# Side-chain replacements in a minibinder against TusB

A tryptophan in a loop is the most distinctive residue of this site on the sulfurtransferase complex subunit TusB. Near it lie a largely nonpolar helical surface and a more polar, charged patch.

Target sequence: MLHTISTANQSIVDTQLISQQDAVLFWQNGVIIALQDNPLLNEIIKKTAHCYIIDNDIQARGLQPFIDPRVKIINMQQAVELTAINYPQMNWQ

Starting binder, 89 residues: SDSSLVKKAKEIIEEAYEAVYRLAKKNPNSPQALSLAFELFESALEDALAIAKRSDDEEDEEEAEELAKTKEEYAKKMFEAFQEYRKNQ

Here is the predicted structure of the unmutated complex.
């Protein structure tokens, strides 16, 4: 399953729905969740190691030095490939 | 002035188009994947404009116009590609 997180609102994500084989993609304002020391990110990482963040969203917000190193920074081609490999999608907005 | 940010912004637009085009070609029967990919493309266009604005270099007005034109061209190309995809469903 692919989980996309596009909001900084931590209260909308239910980590009980995230399984070990799932991928999580942070994009748009959801990149705030992937900053170092974010409590929700720590919960998500315990559920799955497959955590990704889109480089262009980081650059647009000037956040590159602050992203947690456990989250893999990916380009658009890699992000689009995640959408092809991981079914179904759950979009946290 | 550092035009590398505008060049990066143009590369983001071009790479986003190519990535989504390749996905549509490789996975023509995956409407959920393609729907998300189109949303990622739209977000990439907005990100490209935001990245270019961080240049804050007035001497780059001509490059900013070229970037806006590039954005509109690729948005149109994506719209046409999406209509072609729907035609083949």
């Amino acid at each position: 399953m692919l989980h996309t997180i596009s909001t900084a609102n931590q209260s909308i994500v239910d980590t009980q729905l995230i399984s070990q084989q799932d991928a999580v993609l942070f994009w748009q304002n959801g990149v705030i969740i992937a900053l170092q020391d974010n409590p929700l990110l720590n919960e998500i990482i315990k559920k799955t190691a497959h955590c990704y963040i889109i480089d262009n969203d980081i650059q647009a917000r000037g956040l590159q030095p602050f992203i947690d190193p456990r989250v893999k920074i990916i380009n658009m081609q890699q992000a689009v490939e995640l959408t092809a490999i991981n079914y179904p999608q759950m979009n946290w907005q | 002035s550092d035009s590398s940010l505008v060049k990066k912004a143009k590369e983001i637009i071009e790479e986003a188009y190519e990535a989504v085009y390749r996905l549509a070609k490789k996975n023509p029967n995956s409407p959920q994947a393609l729907s998300l990919a189109f949303e990622l493309f739209e977000s990439a266009l907005e990100d490209a404009l935001a990245i270019a604005k961080r240049s804050d270099d007035e001497e780059d007005e001509e490059e900013a116009e070229e970037l806006a034109k590039t954005k509109e061209e690729y948005a149109k190309k994506m719209f046409e590609a999406f209509q072609e995809y729907r035609k083949n469903q």

Every structure and binding effect described here was computed rather than measured. The starting binder met the target through its first two helices and their connecting loop. Each variant was built on and compared with the parent, the best design up to that point.

## A33P

Binder A33, in helix 2, rested against target T83 and Y87. On this prediction, A33P left binding about the same. Proline only grazed target T83 and Q89, and was perhaps tolerated because it sat near the start of the helix. The parent stayed.

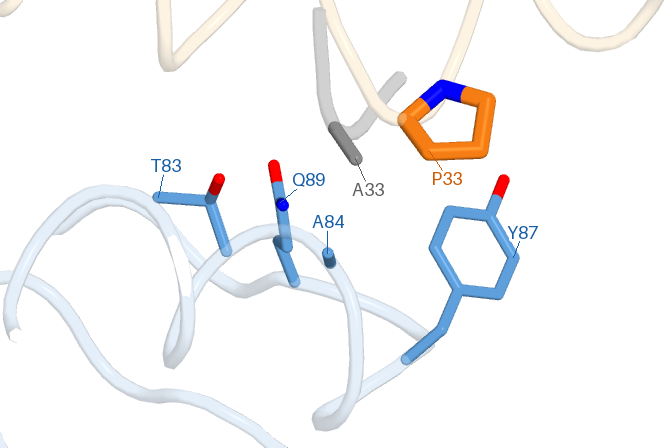
A33P near target T83, A84, Y87 and Q89, with the old side chain gray, the new one orange and target residues blue. Here and below, any dashes link polar atoms that lie close in one sampled model; a bond that most other predictions lack is treated as absent in the text.

## A33Y

The same alanine, against target T83 and Y87, became tyrosine. With A33Y installed, the design was predicted to be a roughly equivalent binder. The ring lay against target A84 and Y87, and binder L40 reached target V80, but binder Q32 stopped packing against target Q89. Gains and losses may have cancelled, and alanine was retained.

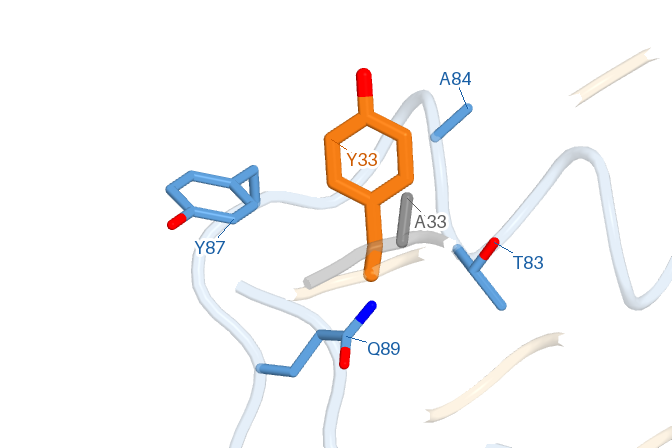
A33Y near target T83, A84, Y87 and Q89.

## N27Y

Binder N27, in the connecting loop, only brushed target A84. Once N27Y was introduced, the modelled interaction strengthened. Tyrosine covered target A84 and hydrogen-bonded to E81, which also gained a salt bridge from binder K26, although binder A16 lost contact with target M76. The longer side chain probably helped by offering both a ring for packing and a polar tip. This variant became the parent.

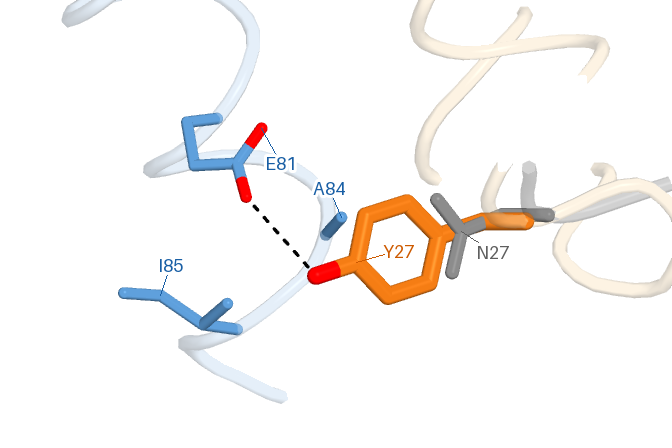
N27Y near target E81, A84 and I85.

## L40F

Binder L40, in helix 2, sat against target W27, M76, A79 and V80. On this prediction, L40F made binding stronger. Phenylalanine kept those neighbors and added target L25, I54 and T83, suggesting that it filled a hydrophobic hollow more completely than leucine. It was carried forward.

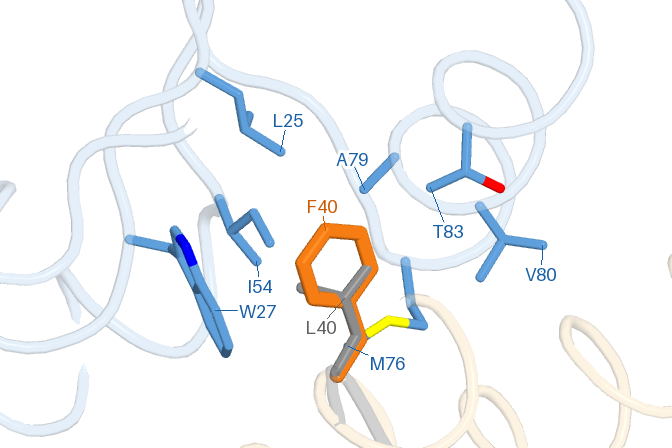
L40F among target L25, W27, I54, M76, A79, V80 and T83.

## E14K

Binder E14, in helix 1, had no lasting contact with the target. With E14K installed, the computed binding was comparable to the parent's. Lysine found no partner either, so the charge reversal probably mattered little, though binder Q32 lost its packing against target Q89. The parent stayed.

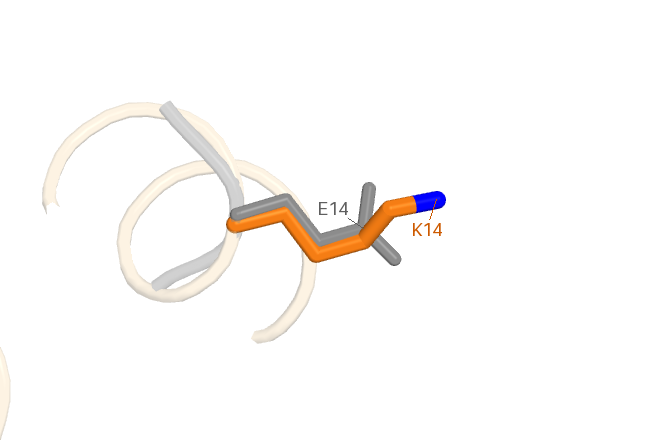
E14K, with no target residue close enough to be drawn.

## A33V on the L40F parent

Binder A33 now nestled against target T83 and A84, with a backbone hydrogen bond to T83. Once A33V was introduced, the predicted interaction weakened sharply. No reliable bound arrangement emerged, so contacts could not explain the result. Valine branches close to the backbone and suits helices less well than alanine, which may have contributed. It was dropped.

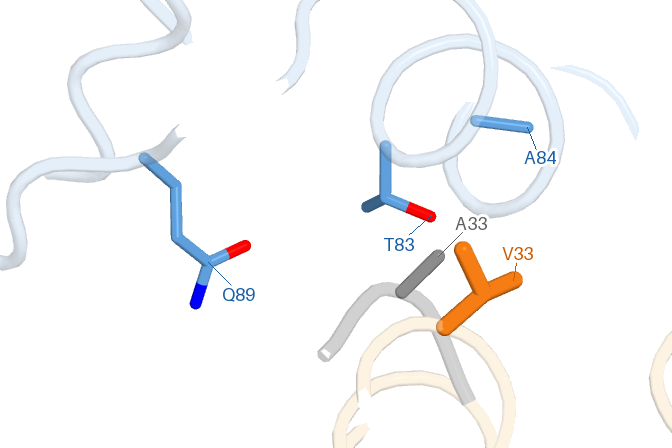
A33V near target T83, A84 and Q89.

## L23Y

Binder L23, in helix 1, leaned on target V80. On this prediction, L23Y made binding weaker. Tyrosine kept V80, reached target A84 and hydrogen-bonded to target T83. However, binder A19 and Q32 lost their packing against target V80 and Q89, respectively, and binder A33 lost its backbone bond to T83. The ring seemed to gain its contacts at its neighbors' expense, and leucine remained.

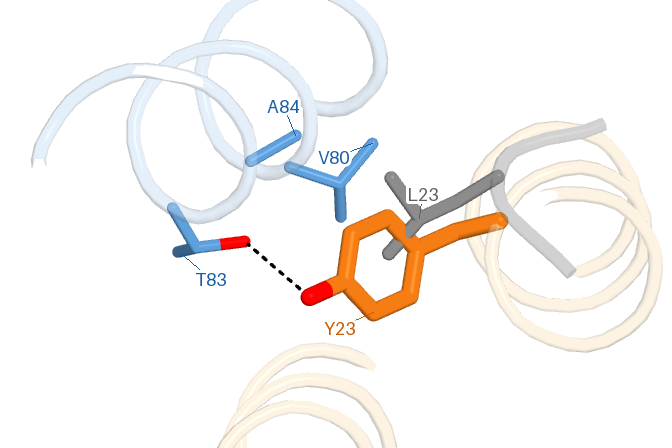
L23Y near target V80, T83 and A84.

## E39Y

Binder E39, in helix 2, skimmed target W27. With E39Y installed, the design was predicted to be an inferior binder. Tyrosine hardly touched the tryptophan either, while binder K8 lost its hydrogen bond and packing with target Q59, and binder Q32 its packing with target Q89. Why these distant contacts changed was unclear. The parent stayed.

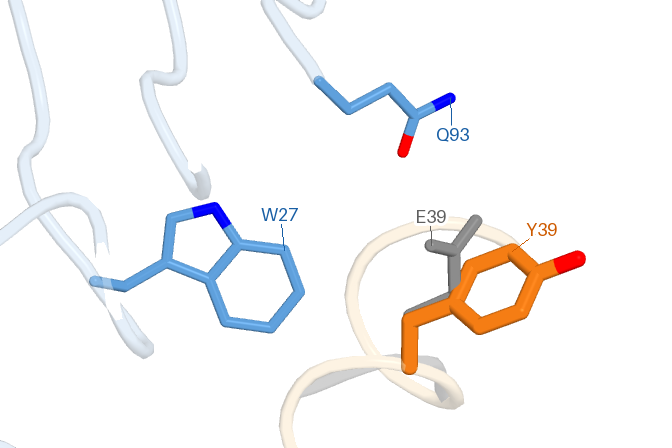
E39Y near target W27 and Q93.

## D47N

Binder D47, in helix 2, lay against target N56, D57 and A60, hydrogen-bonding to N56 and the D57 backbone. It formed a salt bridge with target R61 but also sat near the negative charge of D57. Once D47N was introduced, the modelled interaction strengthened.

Asparagine kept the packing and hydrogen-bonded to both N56 and D57. Removing the repulsion probably outweighed losing the salt bridge. Elsewhere, binder E15 met target M76 and approached the like charge of target D55, while binder K8 lost its hydrogen bond to target Q59. This variant became the parent.

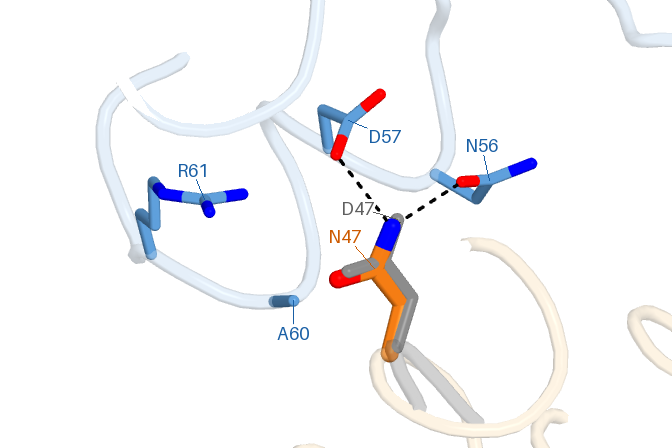
D47N near target N56, D57, A60 and R61.

## A33V on the D47N parent

Binder A33 still touched target T83 and A84, with its backbone bonded to T83. On this prediction, A33V made binding weaker. Valine packed against target T83, A84 and Y87 but lacked that bond. Binder Y27 also lost its hold on target E81, and binder Q32 its backbone bond to target Q89. The branched side chain may have pushed this region out of register, and alanine was kept.

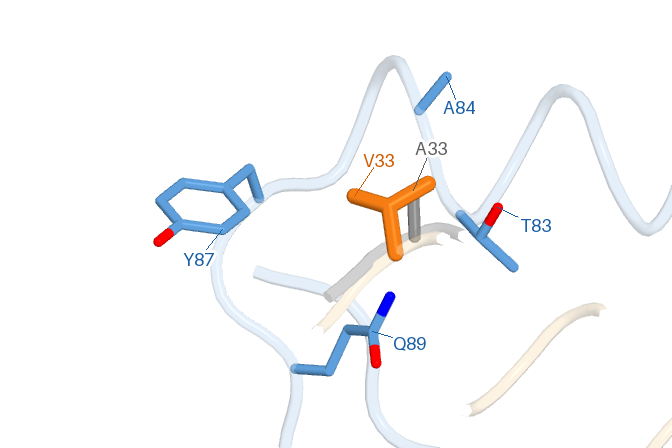
A33V near target T83, A84, Y87 and Q89.

## R22D+A24I+S30N

In binder helix 1, R22 grazed target Q77 and A24 had no steady partner; neither did S30 in the loop. With R22D+A24I+S30N installed, the design was predicted to be a superior binder. Binder D22 hydrogen-bonded to target Q77, I24 made no lasting target contact, and N30 brushed target T83 and A84. Binder E15 no longer touched target M76 or sat near target D55. The new bond and reduced repulsion were plausible contributors, but no single replacement could be credited. All three were carried forward.

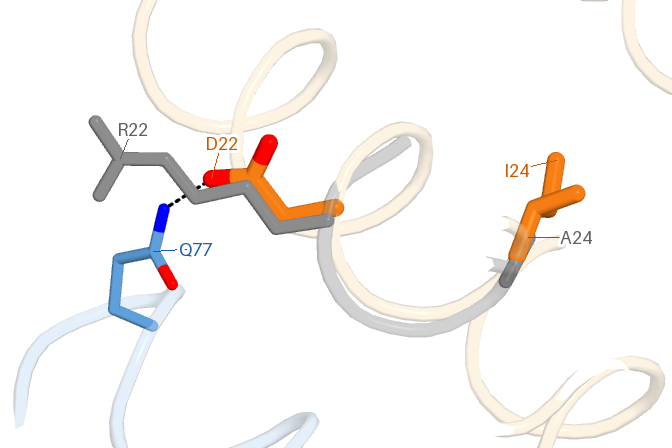
R22D and A24I, shown with target Q77.

## A16L

Binder A16, in helix 1, packed against target M76. Once A16L was introduced, the predicted interaction became much weaker. The calculation gave no dependable complex to inspect, though leucine may have been too bulky for a spot where the helix ran close to the target. The parent stayed.

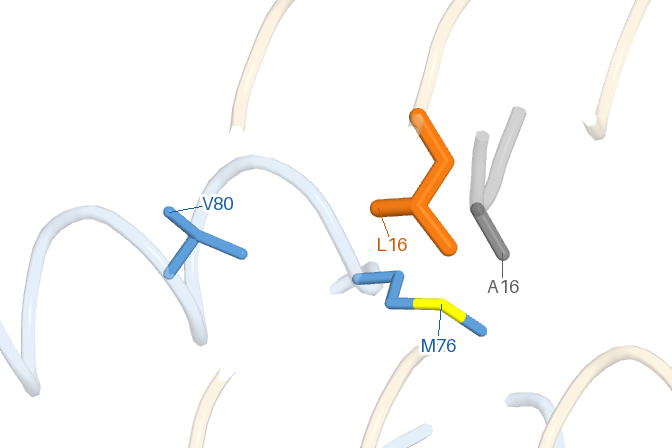
A16L near target M76 and V80.

## K8L

Binder K8, in helix 1, rested on target Q59. On this prediction, K8L made little difference to binding. Leucine scarcely reached Q59, suggesting that this peripheral packing contributed little. Lysine was retained.

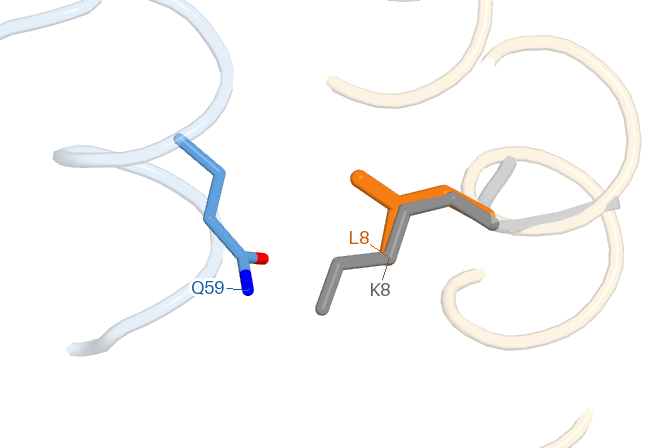
K8L near target Q59.

## A33V on the R22D+A24I+S30N parent

Binder A33 again lay against target T83 and A84 and made its backbone bond to T83. With A33V installed, the design was predicted to be a far poorer binder. Valine touched both residues but lost the bond. Binder A37 lost target V80, while binder F40 gained it, and binder E15 returned to target M76 and the like-charged D55. A small displacement of helix 2 could explain this pattern. The variant was set aside.

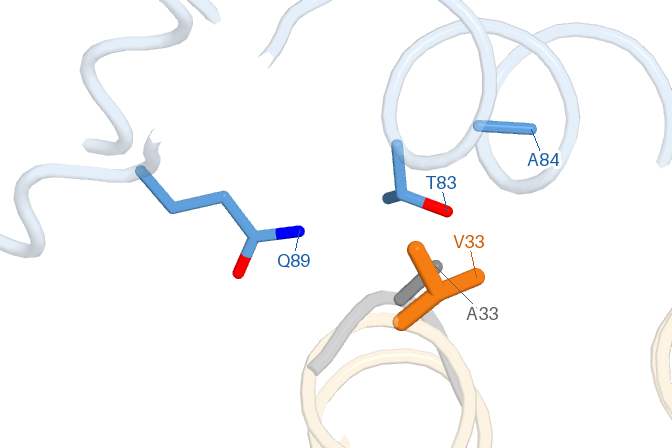
A33V near target T83, A84 and Q89.

## A33V+A50V+R86I

Binder A33 had the same packing and backbone bond, while A50 in helix 2 and R86 in helix 3 had no steady target contacts. Once A33V+A50V+R86I was introduced, the modelled interaction weakened greatly. Binder V50 reached target A60 and I86 found no partner. Again the backbone bond to target T83 disappeared, as did binder A37's contact with target V80. A33V alone had caused a large predicted loss on this parent, making it the likely cause. None of the three was kept.

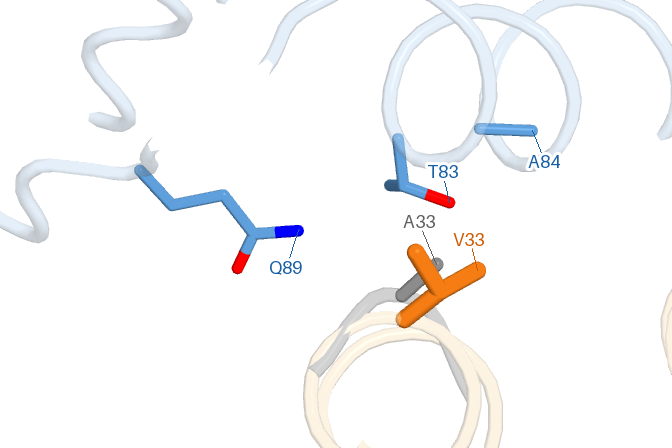
A33V near target T83, A84 and Q89.

## A81L

Binder A81, in helix 3, made no steady contact with the target. On this prediction, A81L left binding essentially unchanged. Leucine also stayed clear of the interface, which probably explained the result, and the parent stayed.

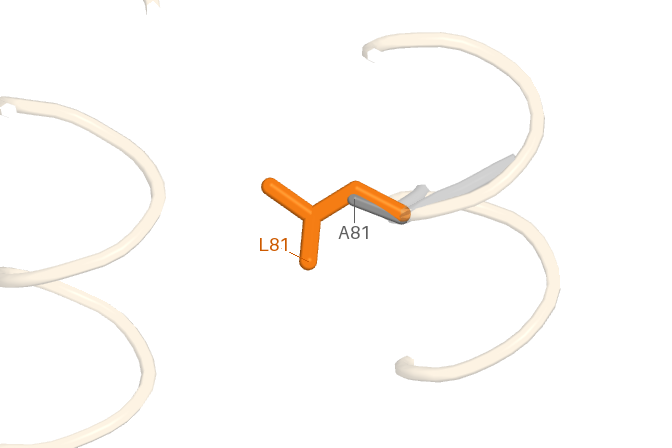
A81L, with no target residue close enough to be drawn.

## The overall best design

The best design carried R22D+A24I+N27Y+S30N+L40F+D47N. It was predicted to bind far better than the starting binder, and its interface was modelled with confidence.

Final sequence: SDSSLVKKAKEIIEEAYEAVYDLIKKYPNNPQALSLAFEFFESALENALAIAKRSDDEEDEEEAEELAKTKEEYAKKMFEAFQEYRKNQ

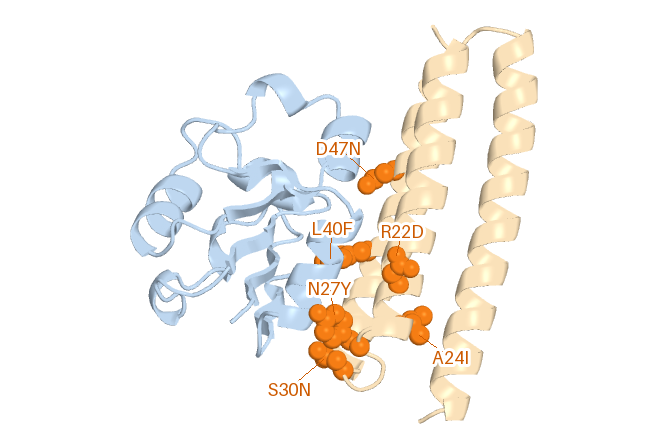
The whole final complex, with the target pale blue, the binder pale orange and side chains that differ from the start as orange spheres.

## What this target wants from a binder

The predictions favored phenylalanine at binder position 40, filling the hollow beside target W27 and M76, and a neutral hydrogen-bonding amide at 47, facing target N56 and D57. They also favored tyrosine at binder 27, covering target A84 and bonding to E81 alongside binder K26. Binder D22 bonded to target Q77, although its benefit was never isolated.

Around these, the preferred model placed binder A16, A19, L23 and A37 along the target helix bearing M76 and V80. Binder Q32, A33 and L36 held the end near target T83 and Q89, while I51 and R54 held the end near target Q59.

The predictions argued against leucine at binder 16, tyrosine at 23 or 39, a negative charge at 47, and valine at 33. Size alone did not explain position 33, since proline and tyrosine were tolerated there, though only on the starting design. Overall, the predictions favored added bulk where it filled available space and preserved the neighboring hydrogen bonds.